Target, a bacterial YgiT-type zinc finger protein: MTCFECGGEIIRKTTSFIMYDTDHKPVLFEDVEAGECTQCGEKYLDGHTVEKIEKILEGGASGSTREIKVPVISLAA

Starting design, a 72-residue minibinder: NKRKKIEQFLEYMKSVSPELGEALAEVAEEAETDEEALRAMIEVLEEFEKKGRRSPSIIEYYIKLLEKILNN

Modelled complex:
Amino acid sequence: MTCFECGGEIIRKTTSFIMYDTDHKPVLFEDVEAGECTQCGEKYLDGHTVEKIEKILEGGASGSTREIKVPVISLAA
Amino acid sequence: NKRKKIEQFLEYMKSVSPELGEALAEVAEEAETDEEALRAMIEVLEEFEKKGRRSPSIIEYYIKLLEKILNN
């Protein structure tokens, strides 16, 4: 499969990213295996990975998890 | 060529989510132009996002892919 965006080569990489649950709270996913375009960086998740992520986002980040602190900076005013 | 990218996207979607992939394929087949097909698929995804407890981040990821095809 070639990239839908640019036609570049897709390689398998381990990556991390943030997605938001149904309450709009961020969840950081680490050690995710995904395809990534070497030319534009677009990511391609397989069905098994998507199913796992959706269950976590729907049911919350249960089990053994760690949390990170993220600064909040308001640009209002 | 948008048509080739649409076919690749549909093949990808059917492998990832057969139910969603079939719904997208139906609206893409009915469209008269490739641009109309892309816009129709985005509308289906937006409806799936509204309907339930499906993850909006995953649906928006798919919409982003389609928007990039549409705008190239």

The target site includes a loop bearing Met1, Phe4 and Glu5, strands bearing Met19, Tyr20 and Glu42 to Tyr44, and a loop at Leu45 leading into helical Gly47, Val50 and Glu54. The binder meets it mainly with helices 1 and 4. All structures and binding outcomes here are computed, not measured. Each step mutates the current lead, the best binder so far.

## Step 1: position 8

Problem: What does Gln8Gly do in helix 1?

Solution: Computed binding goes up sharply, making this the current lead. Gln8 hydrogen-bonds to the target's Thr2 backbone and rests against its Phe4, which glycine only grazes. Binder Lys5 loses a backbone hydrogen bond, but binder Tyr12 gains contact with target Leu45. Removing the side chain may let the helix settle better.

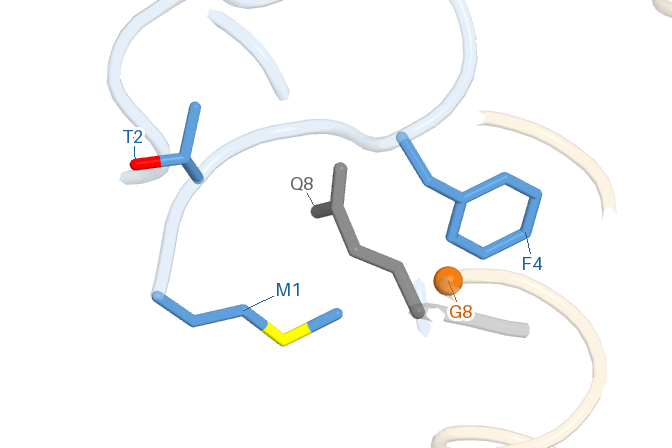
Gln8Gly, with the old side chain gray, the new residue orange, and target Met1, Thr2 and Phe4 blue. Each close-up shows one of several predicted models, with close polar atoms joined by dashes; the text follows the consensus of the predictions, so the two can differ.

## Step 2: position 54

Problem: How does the loop mutation Arg54His fare?

Solution: It scores level with the current lead and is not kept. Histidine hydrogen-bonds to target Glu54, which arginine only brushes, without evident benefit.

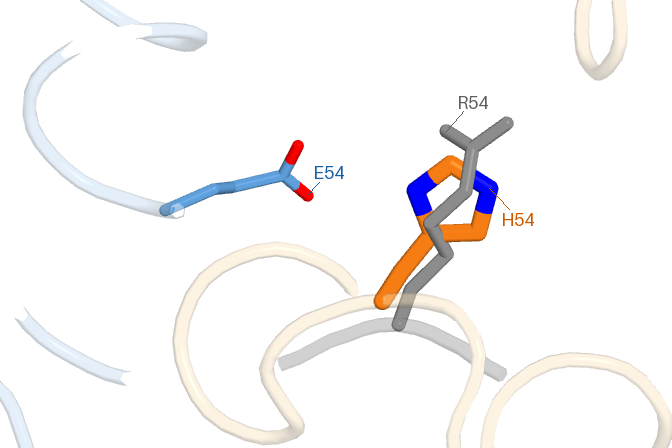
Arg54His beside target Glu54.

## Step 3: position 69

Problem: What follows from Ile69Met, late in helix 4?

Solution: Computed binding goes down. Both residues touch target Phe4, but binder Lys5 loses its hydrogen bond to target Glu5, and binder Tyr12 its packing against target Leu45. Branched isoleucine may seat the binder better than flexible methionine.

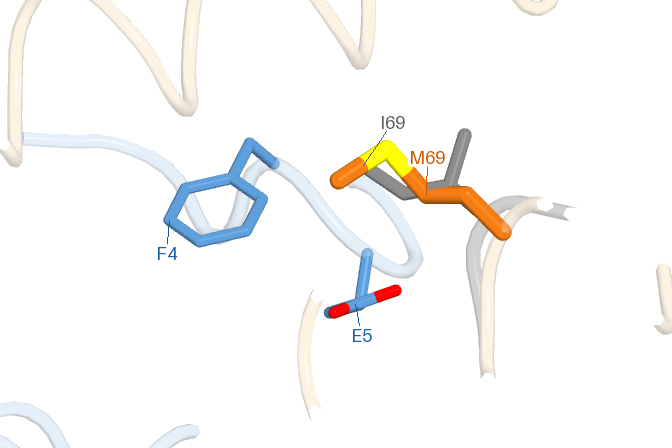
Ile69Met with target Phe4 and Glu5.

## Step 4: position 62

Problem: Does Tyr62Leu in helix 4 change the prediction?

Solution: Hardly, and the current lead stays. A faint contact with target Val50 disappears, while binder Val16 shifts onto that residue. Position 62 appears peripheral.

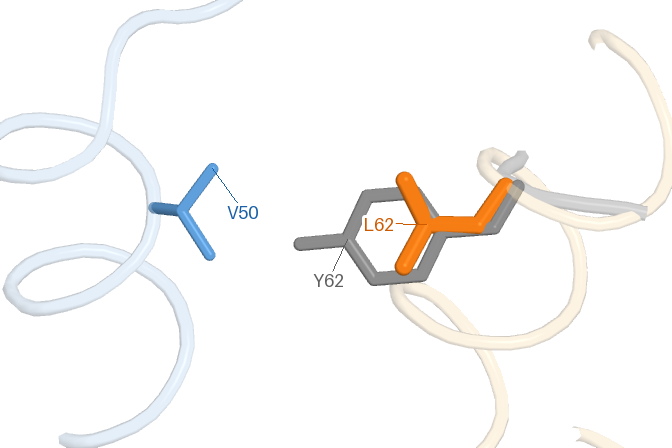
Tyr62Leu near target Val50.

## Step 5: positions 12 and 15

Problem: What happens with Tyr12Ile + Ser15His in helix 1?

Solution: The pair scores far below the current lead and cannot be placed reliably. Tyr12 normally lies against target Met1, Phe4, Tyr44 and Leu45, whereas Ser15 only skims target Gly47. Losing the broad ring is the likelier cause, though neither mutation is isolated.

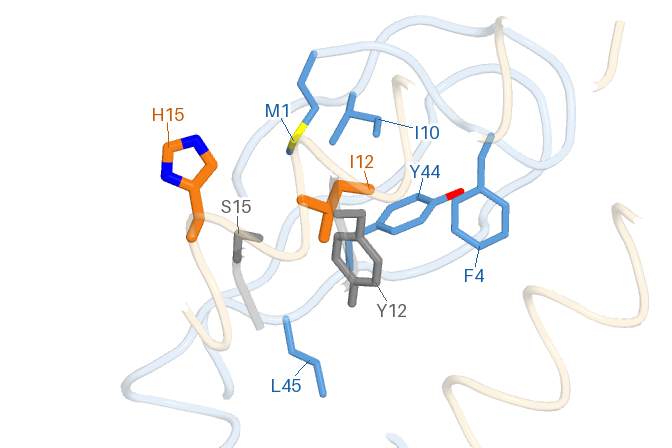
Tyr12Ile + Ser15His with target Met1, Phe4, Ile10, Tyr44 and Leu45.

## Step 6: positions 68 and 69

Problem: Where does Lys68His + Ile69Leu in helix 4 land?

Solution: It is a poorer predicted binder. Leu69 still meets target Phe4, but His68 lacks lysine's salt bridge to target Glu42. A shorter, mostly neutral side chain may suit this acidic patch less, although leucine could share the blame.

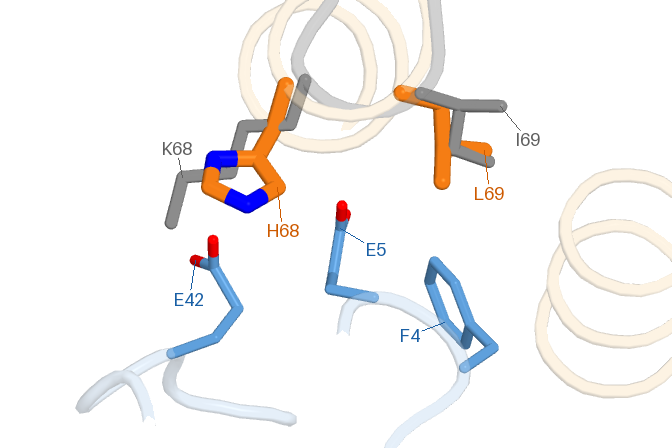
Lys68His + Ile69Leu with target Phe4, Glu5 and Glu42.

## Step 7: positions 9 and 58

Problem: What about Phe9Leu + Ile58Met, one in each contacting helix?

Solution: The variant scores below the current lead. Leu9 still touches target Phe4, and Met58 keeps target Met19, Val50, Ile53 and Glu54, but binder Tyr12 loses its packing against target Leu45. Shape may matter beyond hydrophobicity at either position.

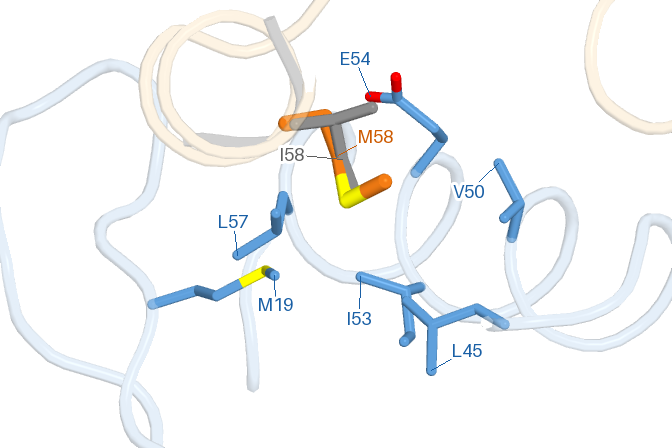
Ile58Met among target Met19, Leu45, Val50, Ile53, Glu54 and Leu57.

## Step 8: position 9

Problem: How does the design respond to Phe9Gln?

Solution: Computed binding falls steeply, and no dependable pose emerges. A polar amide is probably a poor substitute for the ring that lies against target Phe4.

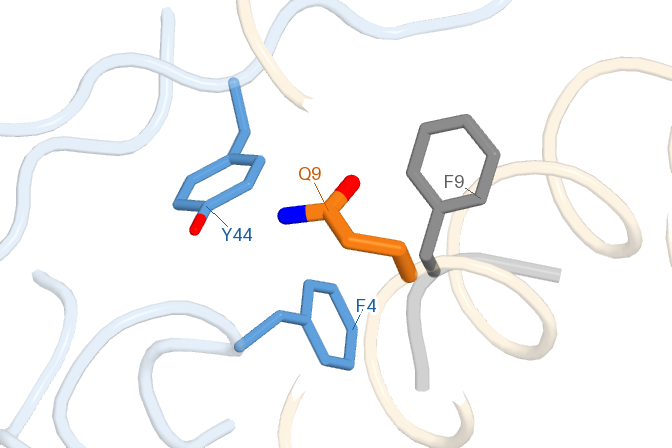
Phe9Gln with target Phe4 and Tyr44.

## Step 9: positions 12 and 65

Problem: What comes of the larger side chains in Tyr12Trp + Leu65Arg?

Solution: Computed binding goes down. Trp12 keeps most of tyrosine's contacts. In helix 4, Arg65 forms salt bridges with target Glu5 and Glu42 but gives up leucine's contact with target Phe4. Binder Lys5, Ile58 and Tyr61 also lose contacts, so the added bulk may unsettle the interface.

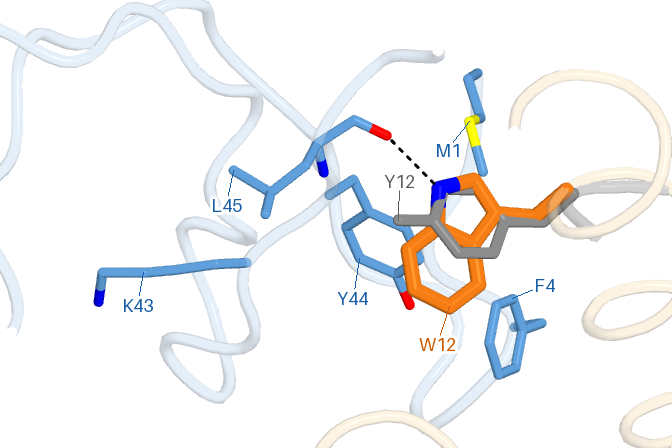
Tyr12Trp with target Met1, Phe4, Lys43, Tyr44 and Leu45.

## Step 10: positions 12 and 57

Problem: How does Tyr12Ile + Ser57Leu compare?

Solution: It is a much poorer predicted binder. Ile12 retains only target Met1. In helix 4, Leu57 trades serine's hydrogen bond to the target's Tyr20 backbone for packing around that residue. Both pairs containing Tyr12Ile fall far, which suggests that the ring matters.

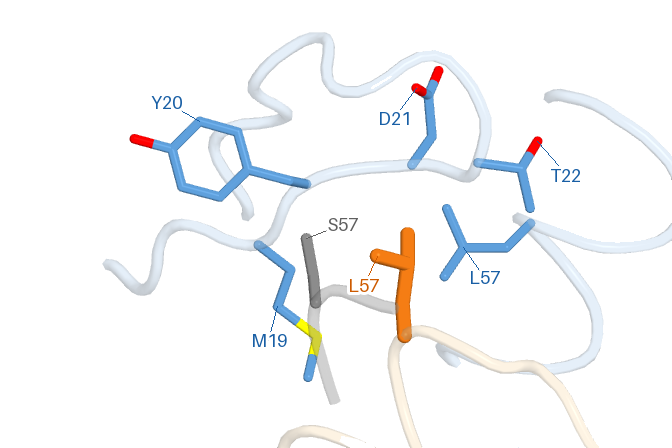
Ser57Leu with target Met19, Tyr20, Asp21, Thr22 and Leu57.

## Step 11: positions 9 and 68

Problem: What should we expect from Phe9Leu + Lys68Met?

Solution: It scores far below the current lead, with no trustworthy pose. The ring facing target Phe4 and the charge paired with target Glu42 vanish together, so their costs cannot be separated.

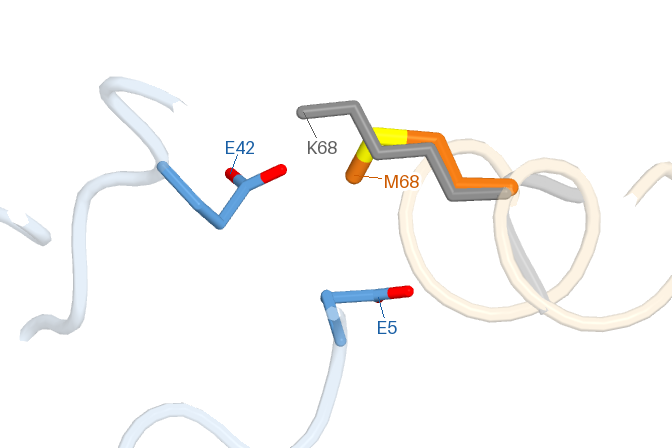
Lys68Met, laid onto the earlier design's pose, with target Glu5 and Glu42.

## Step 12: position 9

Problem: And Phe9Val on its own?

Solution: Computed binding drops a long way, leaving the binder's placement uncertain. Valine is hydrophobic but presumably too short to cover target Phe4 as phenylalanine does.

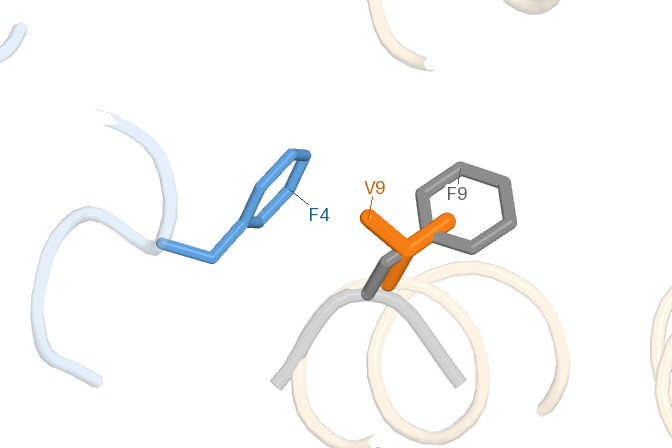
Phe9Val beside target Phe4.

## Step 13: positions 15 and 69

Problem: What is the effect of Ser15Thr + Ile69Thr?

Solution: The result is a poorer predicted binder. Thr15 has no lasting target contact, and Thr69 exchanges packing against target Phe4 for a hydrogen bond to target Glu5. That bond may not repay the lost nonpolar contact.

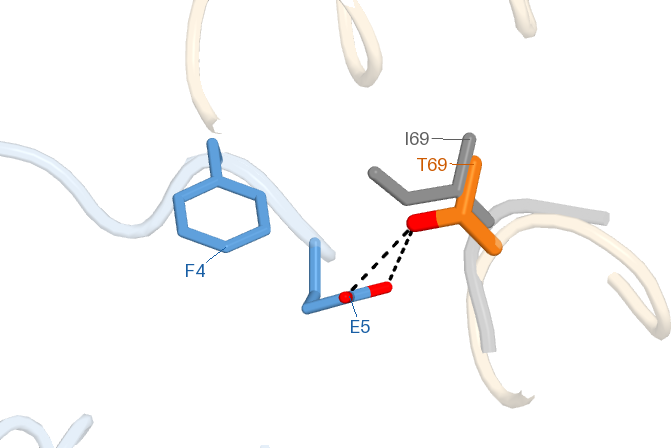
Ile69Thr with target Phe4 and Glu5.

## Step 14: positions 8 and 65

Problem: How does Gly8Ala + Leu65Thr turn out?

Solution: It scores far below the current lead and yields no reliable complex. Alanine adds a methyl near target Phe4, while short, polar threonine replaces a leucine touching the same ring. Either could disturb the fit.

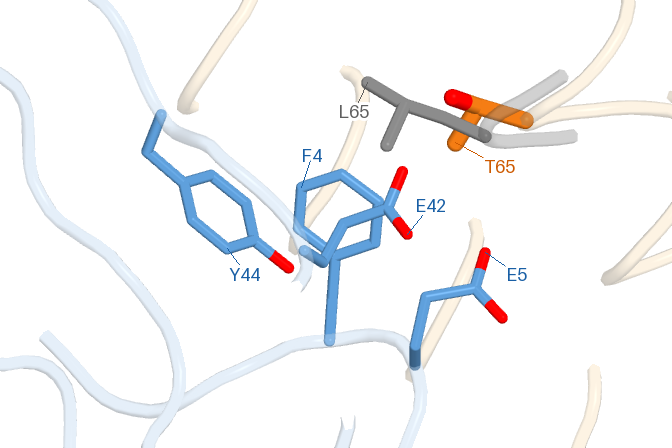
Leu65Thr with target Phe4, Glu5, Glu42 and Tyr44.

## Step 15: position 65

Problem: What does Leu65Asn do alone?

Solution: Computed binding goes down sharply, and the pose is unresolved. Leucine spans target Phe4 and Glu42, and asparagine probably offers too little nonpolar surface for the first and no charge for the second.

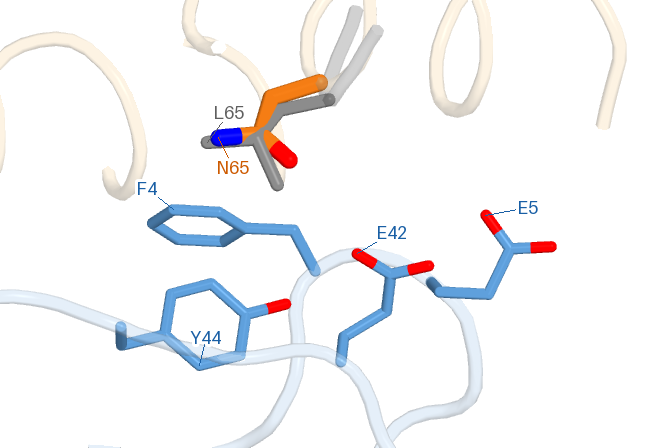
Leu65Asn with target Phe4, Glu5, Glu42 and Tyr44.

## Step 16: position 57

Problem: Where does Ser57Val leave the design?

Solution: Predicted binding is about unchanged, so the current lead stays. Valine loses the hydrogen bond to the target's Tyr20 backbone but nestles against target Met19, Tyr20, Asp21 and Leu57, perhaps an even trade.

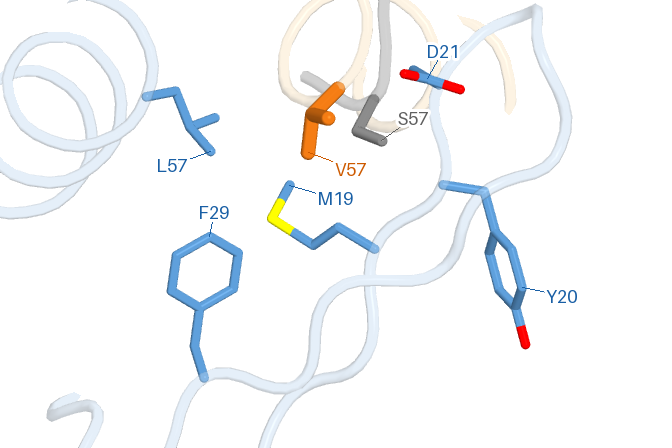
Ser57Val with target Met19, Tyr20, Asp21, Phe29 and Leu57.

## Step 17: positions 54 and 65

Problem: What results from Arg54His + Leu65Lys?

Solution: The pair scores above the current lead and replaces it. His54 again hydrogen-bonds to target Glu54. Lys65 keeps contact with target Phe4, unlike Arg65, while forming a salt bridge to target Glu42 and a hydrogen bond to the target's Lys43 backbone. Since Arg54His alone is neutral, lysine probably drives the gain, though the two may cooperate.

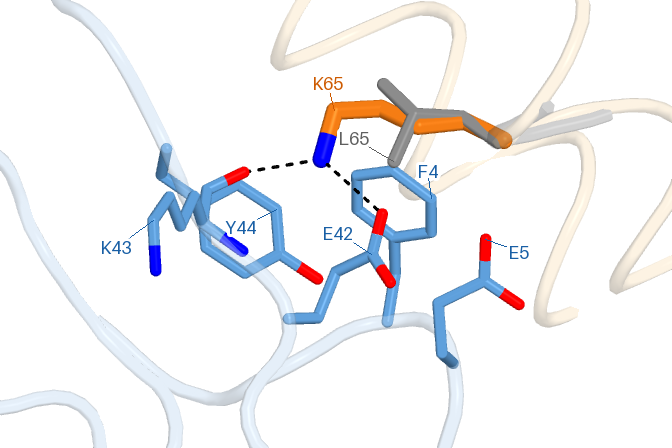
Leu65Lys with target Phe4, Glu5, Glu42, Lys43 and Tyr44.

## Step 18: position 61

Problem: What happens when Tyr61Phe removes a hydroxyl from helix 4?

Solution: Computed binding holds about steady, and tyrosine stays. Hydrogen bonds to the backbone of target Lys43 and Leu45 disappear, but phenylalanine lies against both residues, suggesting that the ring suffices.

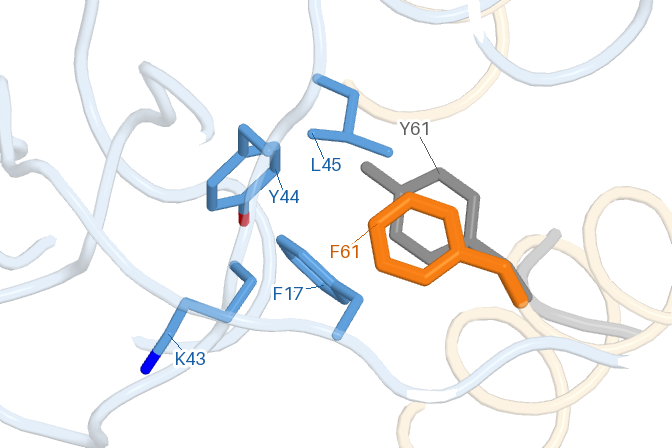
Tyr61Phe with target Phe17, Lys43, Tyr44 and Leu45.

## Step 19: positions 23 and 64

Problem: How does Ala23Glu + Lys64Asp, in helices 2 and 4, fare?

Solution: Computed binding goes up, and this becomes the current lead. Ala23, Glu23 and Lys64 have no steady partner on the target, and Asp64 sits near the like charge of target Glu42. The contacts do not explain the gain.

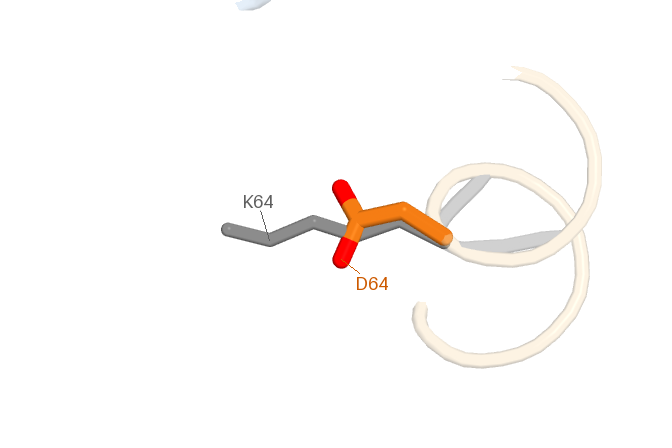
Lys64Asp, with no target residue close enough to draw.

## What the target wants

The best design carries Gln8Gly + Ala23Glu + Arg54His + Lys64Asp + Leu65Lys and scores far above the start, with a confidently predicted interface: NKRKKIEGFLEYMKSVSPELGEELAEVAEEAETDEEALRAMIEVLEEFEKKGRHSPSIIEYYIDKLEKILNN

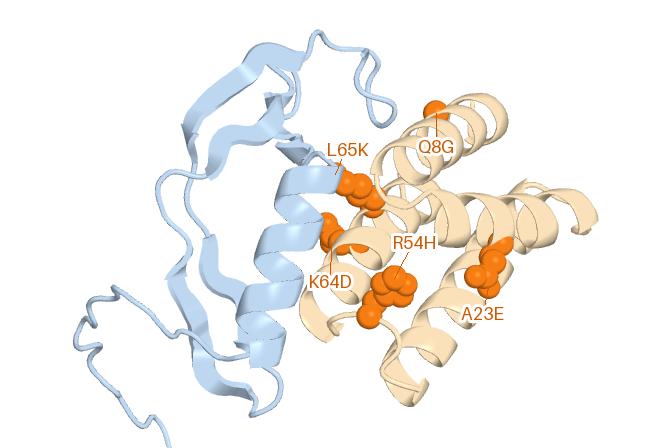
The final complex, with the target pale blue, the binder pale orange, and side chains that differ from the start as orange spheres.

The predictions favor surrounding target Phe4 with aromatic binder residues Phe9 and Tyr12 and branched Ile69, with glycine preferred to glutamine at position 8. They favor lysines at binder positions 65 and 68 beside target Glu42, with Lys65 also lending its nonpolar stem to target Phe4. Binder Ile58 covers the hydrophobic patch at target Met19, Val50 and Ile53, and either tyrosine or phenylalanine serves at binder position 61.

Binder positions 54, 57 and 62 tolerate the single mutations tried, while Glu23 and Asp64 are favored together for unclear reasons. The predictions argue against shrinking the binder's rings at 9 and 12, placing short polar residues at 65 or 69, or removing the charge at 68, though several of these warnings rest on paired mutations. They also discourage gaining polar bonds at the expense of packing against target Phe4.